# Fitting a minibinder to a TerB family protein

How can a small protein cover a surface that is partly oily and partly charged? This site on a bacterial TerB family tellurite resistance protein mixes aromatic and aliphatic side chains with acids and arginines, mostly on helices. A binder must bury nonpolar surface without stranding charges away from water.

Target: MPPLSELGKFKRLAELFVLAMKVNLTITHEQHQMAIYCLTEYGLSEHQAESFLNSGFEKLERGLIRNPELVMQAVADAFRPRDHGYILSQIQAILETQPITEEVQKFFDRCCEYLYHEM

Starting binder, 70 residues: MDELFEALTKAQIQVFKSGDERFLEEVLSRLQAIYEELAARERDEDEEQVLRFIKFLIGNVKRKIERLRQ

In silico complex, binder last:
């Protein structure tokens, strides 16, 4: 289990994954299971991952995530630059559980603006 | 080690944007070779993170190749 002081960054990551799942407005079981799997790769239990994703869905449904780019920035700030590529690979896995539409491509490109840094 | 993370990140972005099955198969082959080399030896924390990234990227590439063949 990750340290308690780091749970906040995984909560922000879960919000980003929720945004990725909602790009095409319909969420599939496969998409949801992929997001849970991605969070468990950091040491969270499936129950913790589901709890964080549910919290993100509630925020989105209540209009509390008004600017998705603030979530992208928060994730970029909370995770080390060396972690950003791995996060992009997770976002791709979530996005690719659905058809790759123009909106999906735009979302991924936006994530790259915050999570890809040439060194 | 930062150079390896950057190379994997570039590969990830190229994989997402590619529709070229031959390119993807070459990427897959190279990733599998690196994975096997790292998996066969003792690793520090950074190398464990690299291995985890490579494993996930291999999965992404395999899924994309499968979709292109449909």
């Amino acid at each position: 289990m990750p340290p308690l002081s780091e749970l906040g960054k995984f909560k922000r990551l879960a919000e980003l994954f929720v945004l990725a799942m909602k790009v095409n407005l319909t969420i599939t079981h496969e998409q949801h299971q992929m997001a849970i799997y991605c969070l468990t790769e950091y040491g969270l239990s499936e129950h913790q991952a589901e709890s964080f994703l549910n919290s993100g869905f509630e925020k989105l449904e209540r209009g509390l995530i008004r600017n998705p780019e603030l979530v992208m920035q928060a994730v970029a700030d909370a995770f080390r630059p060396r972690d950003h590529g791995y996060i992009l690979s997770q976002i791709q896995a979530i996005l690719e559980t659905q058809p790759i539409t123009e909106e999906v491509q735009k979302f991924f490109d936006r994530c790259c603006e915050y999570l890809y840094h040439e060194m | 080690m930062d150079e390896l993370f950057e190379a994997l990140t570039k590969a990830q972005i190229q994989v997402f944007k590619s529709g070229d099955e031959r390119f993807l198969e070459e990427v897959l082959s190279r990733l599998q070779a690196i994975y096997e080399e790292l998996a066969a030896r003792e690793r520090d924390e950074d190398e464990e993170q690299v291995l985890r990234f490579i494993k996930f990227l291999i999965g992404n590439v395999k899924r994309k190749i499968e979709r292109l063949r449909q």

All structures and binding effects here come from computation, not experiment. Each trial edits the baseline, the best binder so far, which meets the target through helices 1 and 3.

## Phe5Trp and Phe16Ile

What happens when one helix 1 ring grows and another becomes a branched chain? The pair is predicted to impair binding severely. Trp5 only grazes target Arg82, where Phe5 packed. Phe16 lay against target Gln92, Gln105 and Phe108, but Ile16 reaches only Phe108, suggesting a poorly filled space.

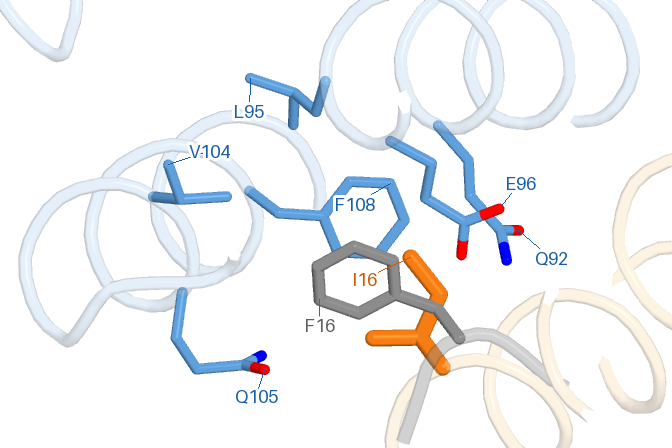
Phe16Ile near target Gln92, Gln105 and Phe108, with the old side chain gray, the new orange and target residues blue. These views use one predicted model apiece and draw its polar contacts as dashes; the discussion ignores those that don't recur across predictions.

## Phe5Tyr and Phe16Glu

How do polar replacements fare at the same positions? They are predicted to impair binding. Tyr5 still rests on target Arg82. Glu16 loses target Gln105 and brings a negative charge near target Asp109, a likely source of repulsion.

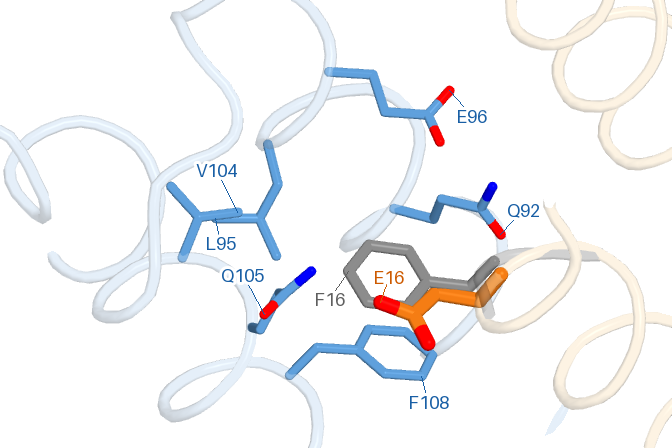
Phe16Glu beside target Gln92, Gln105 and Phe108.

## Lys10Gln and Lys64Arg

Does replacing a lysine on each contacting helix matter? These edits are predicted to impair binding. Gln10 adds a hydrogen bond to target Tyr116, and Arg64 keeps the salt bridge to target Glu96. Binder Arg67 stops packing against that glutamate, but the contacts offer no clear explanation.

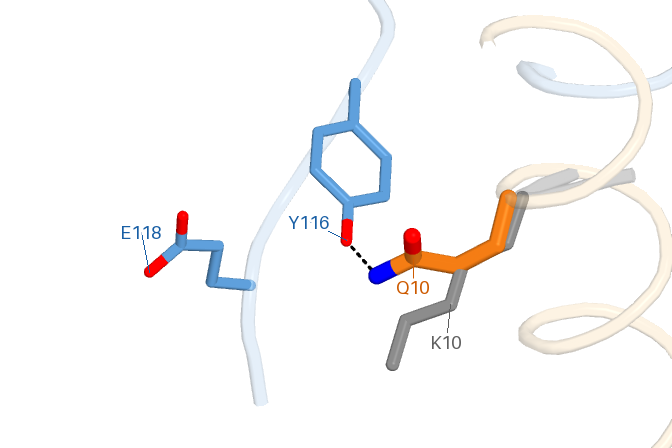
Lys10Gln beside target Tyr116 and Glu118.

## Asp46Lys and Gln49Asp

What if an acid moves one turn along helix 3, leaving a lysine behind? The move is predicted to improve binding, and both edits enter the baseline. Position 46 gives up its salt bridge to target Arg82. Asp49, however, replaces hydrogen bonds to target Arg80 and Asp83 with salt bridges to Arg80 and Arg82, and binder Glu45 now pairs with both arginines too. This network probably outweighs having Lys46 near target Arg82 and Asp49 near target Asp83.

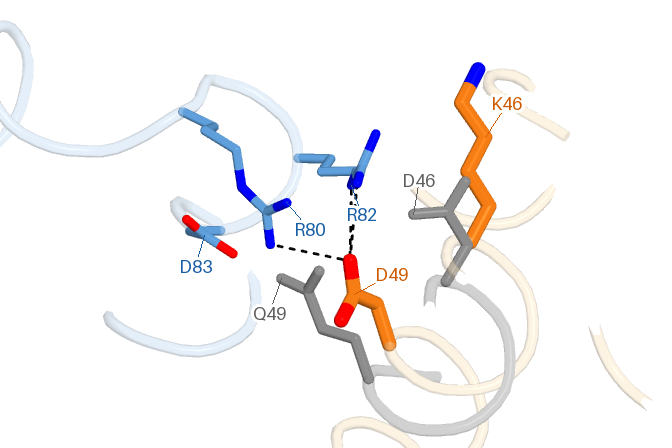
Gln49Asp and Asp46Lys beside target Arg80, Arg82 and Asp83.

## Glu45Thr and Phe56Asn

What do small polar residues do at these helix 3 positions? They are predicted to impair binding. Thr45 forfeits the bridges to the target arginines. Phe56 covered target Tyr37, Cys38, Tyr86, Ser89, Gln90 and Ala93, whereas Asn56 only touches Tyr86 and hydrogen-bonds to Ser89. Either loss could be responsible.

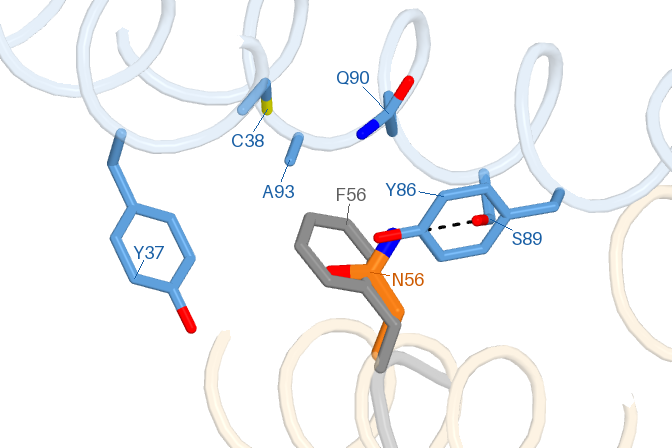
Phe56Asn beside target Tyr37, Cys38, Tyr86 and Ser89.

## Phe5Asn and Thr9Ser

What comes of shrinking two side chains early in helix 1? Together they are predicted to improve binding, so the baseline takes both. Asn5 trades packing against target Arg82 for a hydrogen bond to its backbone. Ser9 leaves target Gly85 but stays against Tyr116. Binder Lys46 also no longer sits close to the charge of Arg82, so the new bond and reduced repulsion may both help.

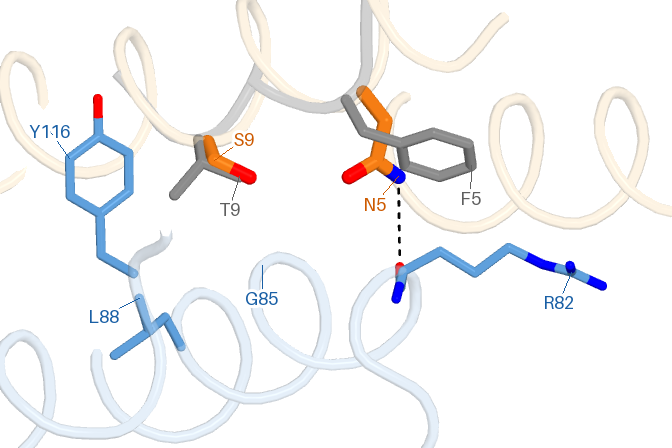
Thr9Ser and Phe5Asn near target Arg82, Gly85 and Tyr116.

## Phe16Asn, Asp49Asn and Arg52Ile

How does the binder respond when a ring and two charges are replaced? This is predicted to impair binding drastically, and the binder cannot be reliably placed. The edits remove the Phe16 ring from target Phe108, the Asp49 charge from the target arginines, and the Arg52 bridge to target Asp83. Their separate costs are unknown.

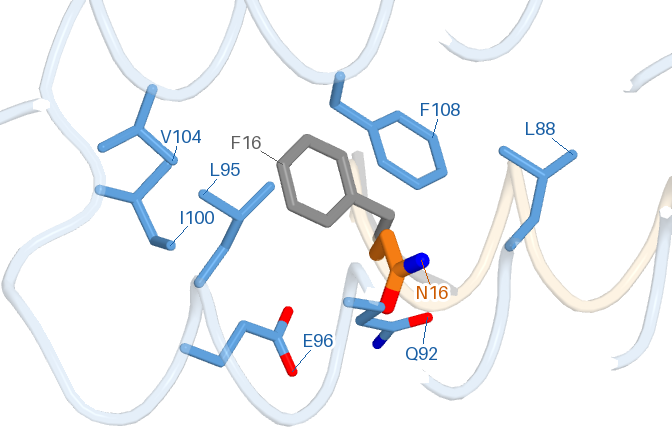
Phe16Asn, laid onto the earlier design's pose, near target Gln92, Leu95 and Phe108.

## Glu45Ile, Phe56Leu and Arg67Leu

What is the effect of three aliphatic edits along helix 3? They are predicted to impair binding greatly. Ile45 has no lasting partner, Leu56 loses target Tyr37, Cys38 and Ala93, and Leu67 cannot hydrogen-bond to the backbone of target Glu96. Hydrophobicity apparently cannot stand in for charge and shape.

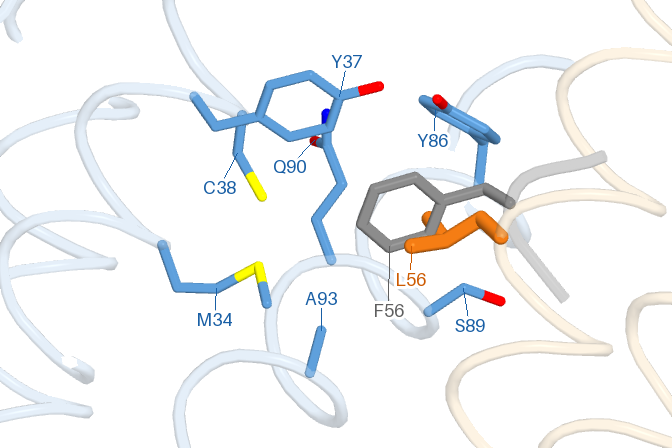
Phe56Leu beside target Tyr37, Cys38, Tyr86 and Ala93.

## Ile13Ser and Lys17Arg

What follows from a smaller residue and a different base on helix 1? The combination is predicted to impair binding sharply. Arg17 preserves the salt bridge to target Asp109, while Ser13 abandons the packing of Ile13 against target Phe108, Cys112 and Tyr116. Uncovering that nonpolar patch is the likelier cause.

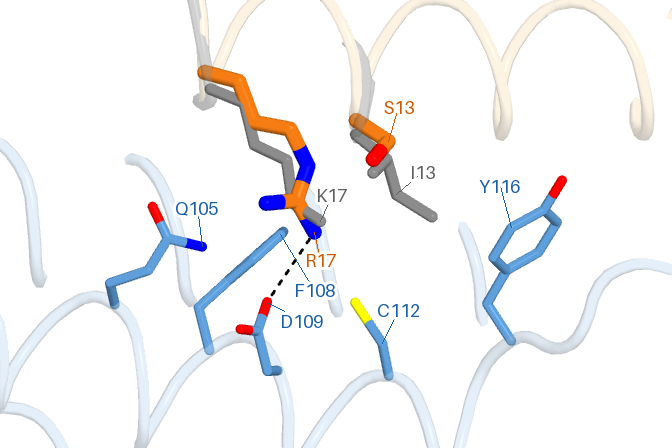
Ile13Ser and Lys17Arg near target Phe108, Asp109, Cys112 and Tyr116.

## Phe16Tyr and Glu45Gln

How much do two conservative edits change? Even these are predicted to impair binding. Tyr16 keeps target Gln92 and Phe108 but loses Leu95, Glu96 and Gln105, perhaps because its hydroxyl shifts the ring. Neutral Gln45 lets go of the target arginines, and binder Lys17 loses its salt bridge.

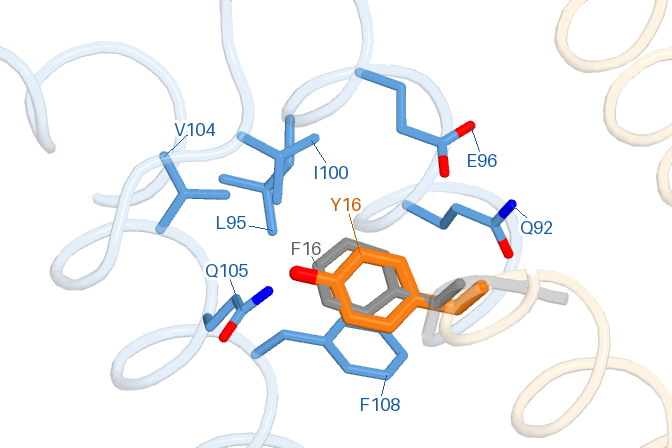
Phe16Tyr beside target Gln92, Leu95 and Phe108.

## Phe16Tyr, Arg52Phe and Leu57Phe

What if that tyrosine comes with two new rings on helix 3? The set is predicted to impair binding heavily. Tyr16 shows the same reduced packing. Phe52 lies against target Glu41 and Tyr86 but cannot bridge to Asp83, and Phe57 finds no stable contact. The added rings seem to offer little in return.

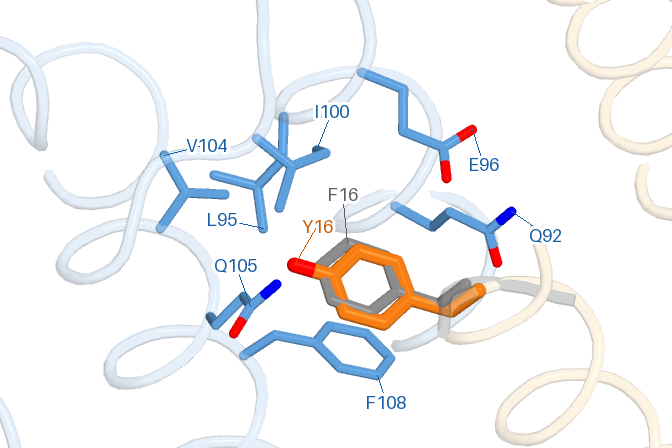
Phe16Tyr near target Gln92, Glu96 and Phe108.

## Phe16Ile and Asn60Tyr

What happens if helix 1 loses a ring while helix 3 gains one? The exchange is predicted to impair binding severely, leaving no trustworthy pose. Ile16 again removes the ring beside target Phe108, and Tyr60 replaces an amide that hydrogen-bonded to the backbone of target Ser89. Crowding there is possible but unconfirmed.

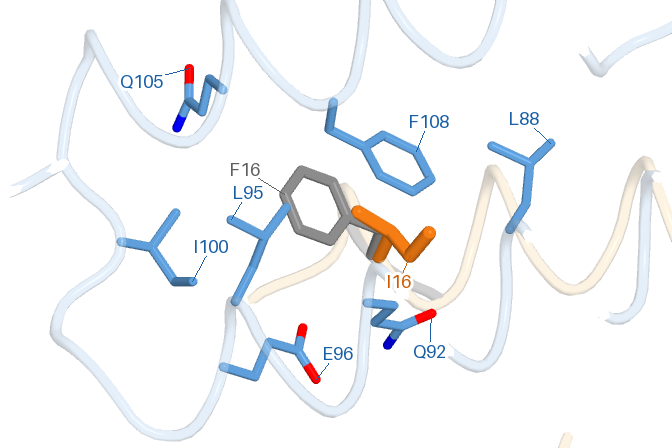
Phe16Ile, laid onto the earlier design's pose, near target Gln92, Leu95 and Phe108.

## Val15Leu and Lys17Tyr

How do larger residues on either side of binder Phe16 fare? They are predicted to leave binding about the same, and the baseline stands. Leu15, like the valine, only skims the target. Tyr17 replaces the salt bridge to target Asp109 with a hydrogen bond and packs against Phe108, apparently an even trade.

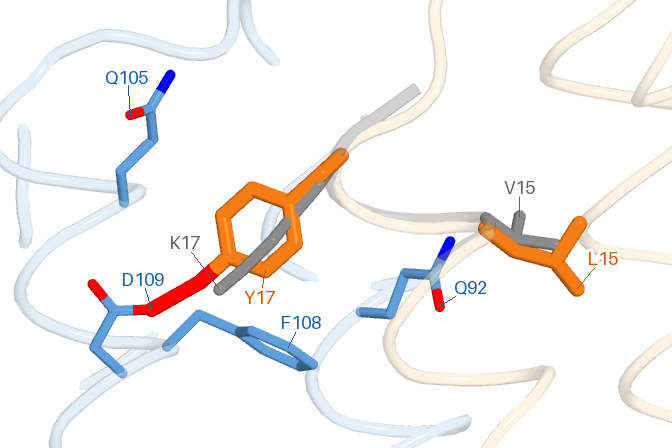
Lys17Tyr and Val15Leu near target Gln92, Phe108 and Asp109.

## Gln12Glu and Lys17Arg

What does a new acid on helix 1 do alongside arginine? Predicted binding barely changes, so neither edit is kept. Glu12 loses target Gln92, hydrogen bond included, while staying against Leu88 and Ser89. Arg17 again bridges to target Asp109. Its tolerance here strengthens the suspicion that Ser13 caused the earlier loss.

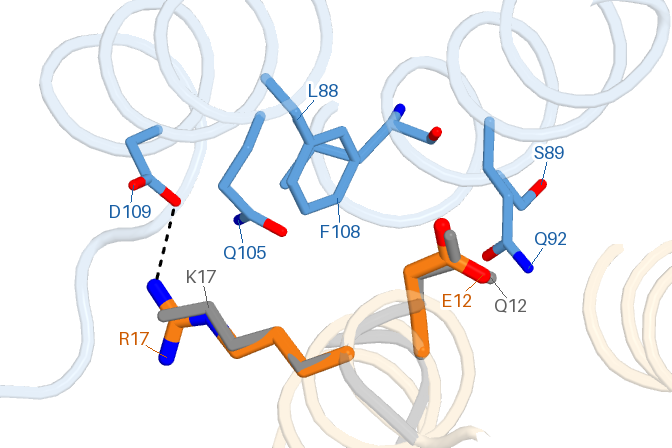
Gln12Glu and Lys17Arg near target Leu88, Gln92 and Asp109.

## Ile13Tyr and Lys17Asp

What results from a ring and a charge reversal on adjacent helix 1 turns? The two are predicted to impair binding. Tyr13 retains target Phe108 and Cys112 but loses Tyr116. Asp17 hydrogen-bonds to target Gln105 and can no longer pair with Asp109. Altered shape and mismatched charge may each contribute.

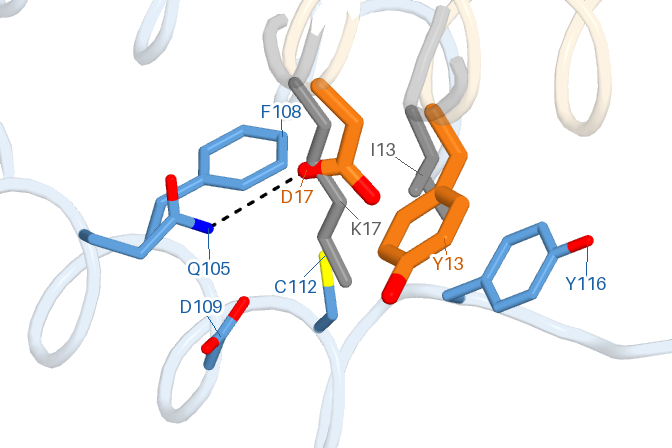
Ile13Tyr and Lys17Asp near target Gln105, Phe108, Asp109 and Tyr116.

## Ser9Ala and Val15Arg

What if helix 1 sheds a hydroxyl and acquires a positive charge? This is predicted to impair binding greatly, with no dependable placement of the binder. Ser9 rested on target Tyr116, and Val15 hardly reached Gln92. Such modest contacts do not explain so large an effect.

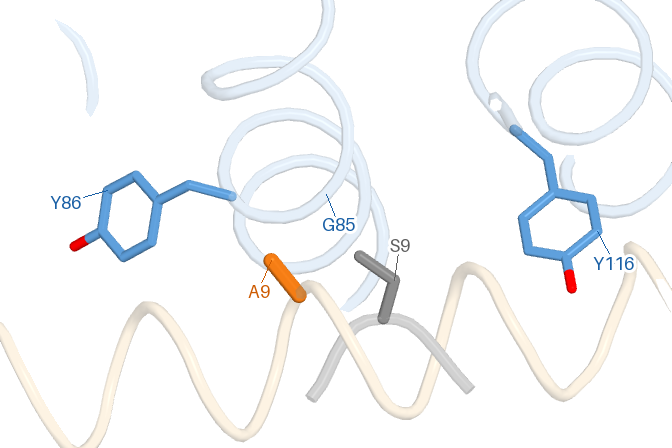
Ser9Ala beside target Gly85, Tyr86 and Tyr116.

## Phe16Leu, Arg63Gln and Lys64Asn

How does leucine fare when two helix 3 bases become amides? The trio is predicted to impair binding drastically, and the pose becomes uncertain. Besides the Phe16 ring, the edits remove Arg63, which touched target Met34, and Lys64, which bridged to target Glu96. No single edit can be blamed.

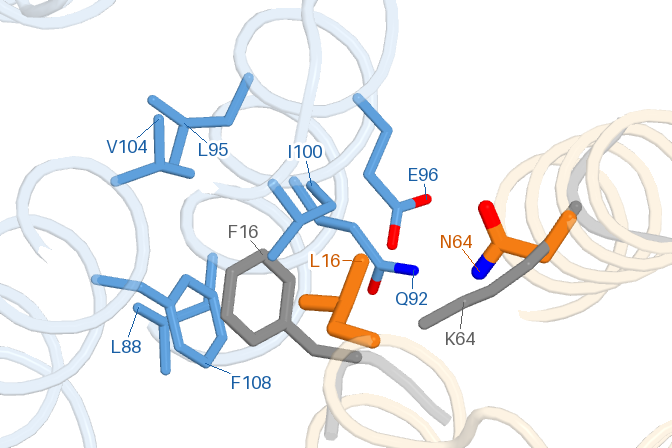
Phe16Leu and Lys64Asn, laid onto the earlier design's pose, near target Leu95, Glu96 and Phe108.

## Phe16Met and Glu45Tyr

What about a flexible chain on helix 1 and a ring on helix 3? They are predicted to impair binding. Met16 reaches target Gln92, Leu95, Ile100 and Phe108, but not Glu96 or Gln105. Tyr45 leans on target Arg82 with no salt bridges, so lost charge pairing may matter as much as the missing phenylalanine.

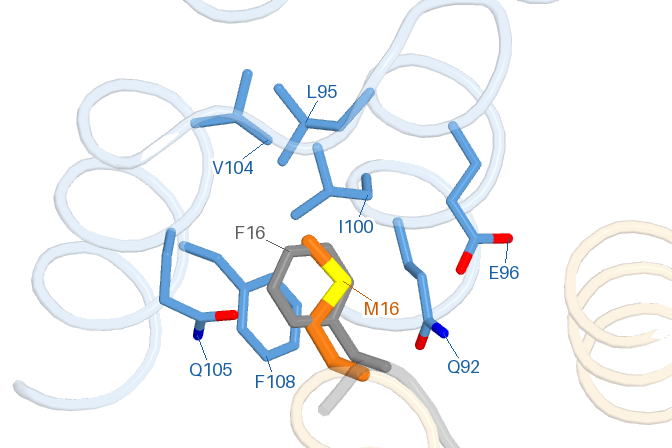
Phe16Met beside target Leu95, Ile100 and Phe108.

## Glu6Lys, Gln12Val and Arg52Lys

What do two lysines and a valine bring? They are predicted to improve binding and join the baseline. On helix 1, Val12 gives up a hydrogen bond to target Gln92 but extends its packing to Phe108, while Lys6 keeps target Met119 and loses Tyr116. On helix 3, Lys52 trades the bridge to target Asp83 for a hydrogen bond to the Glu41 backbone and no longer sits near Arg80. Binder Asn60 now hydrogen-bonds to target Gln92. Better nonpolar packing and rearranged polar contacts plausibly share the credit.

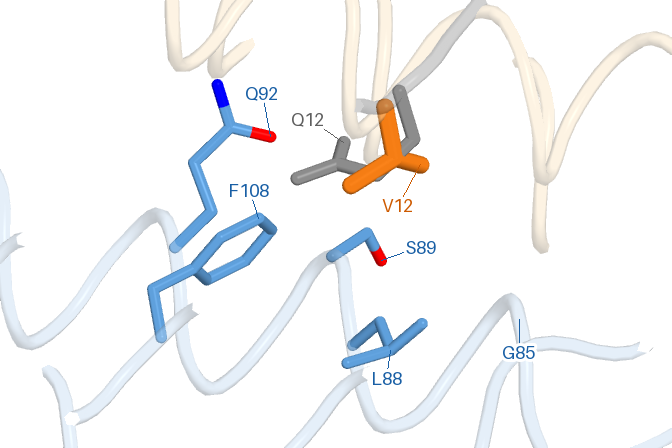
Gln12Val beside target Leu88, Ser89, Gln92 and Phe108.

## What this target wants from a binder

The best design carries Phe5Asn, Glu6Lys, Thr9Ser, Gln12Val, Asp46Lys, Gln49Asp and Arg52Lys. It has a confidently modelled interface and is predicted to bind far better than the start.

Final binder: MDELNKALSKAVIQVFKSGDERFLEEVLSRLQAIYEELAARERDEKEEDVLKFIKFLIGNVKRKIERLRQ

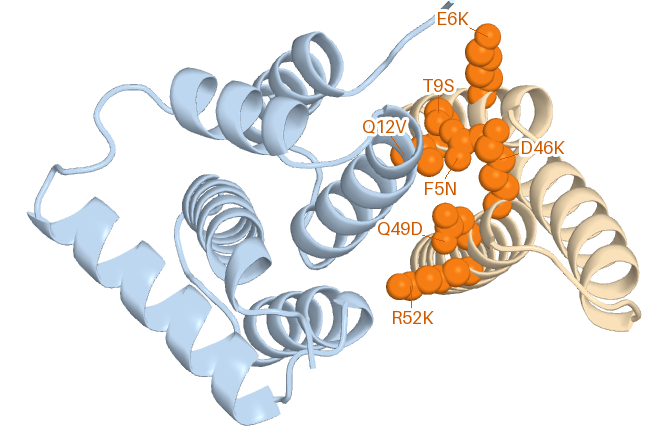
The final complex, with the target pale blue, the binder pale orange and side chains that differ from the start as orange spheres.

Because edits always came in groups, preferences at single positions remain inferences. The predictions favor a nonpolar center, with binder Val12, Ile13 and Phe16 gathered around target Phe108, and binder Phe56 spanning target Tyr37, Tyr86 and Ala93. Every trial replacing Ile13, Phe16 or Phe56 is predicted to impair binding, even with similar side chains.

Around that center, they favor acids at binder positions 45 and 49 for target Arg80 and Arg82, and binder Lys64 and Arg67 for target Glu96. Binder Asn5, Lys52 and Asn60 supply hydrogen bonds to the target backbone, and a small serine suits position 9. Position 17 appears to accept lysine, arginine or tyrosine opposite target Asp109.

The modelled results argue against putting acids near target Asp109, removing the charge of binder Glu45, or adding aromatic bulk with nothing to pack against.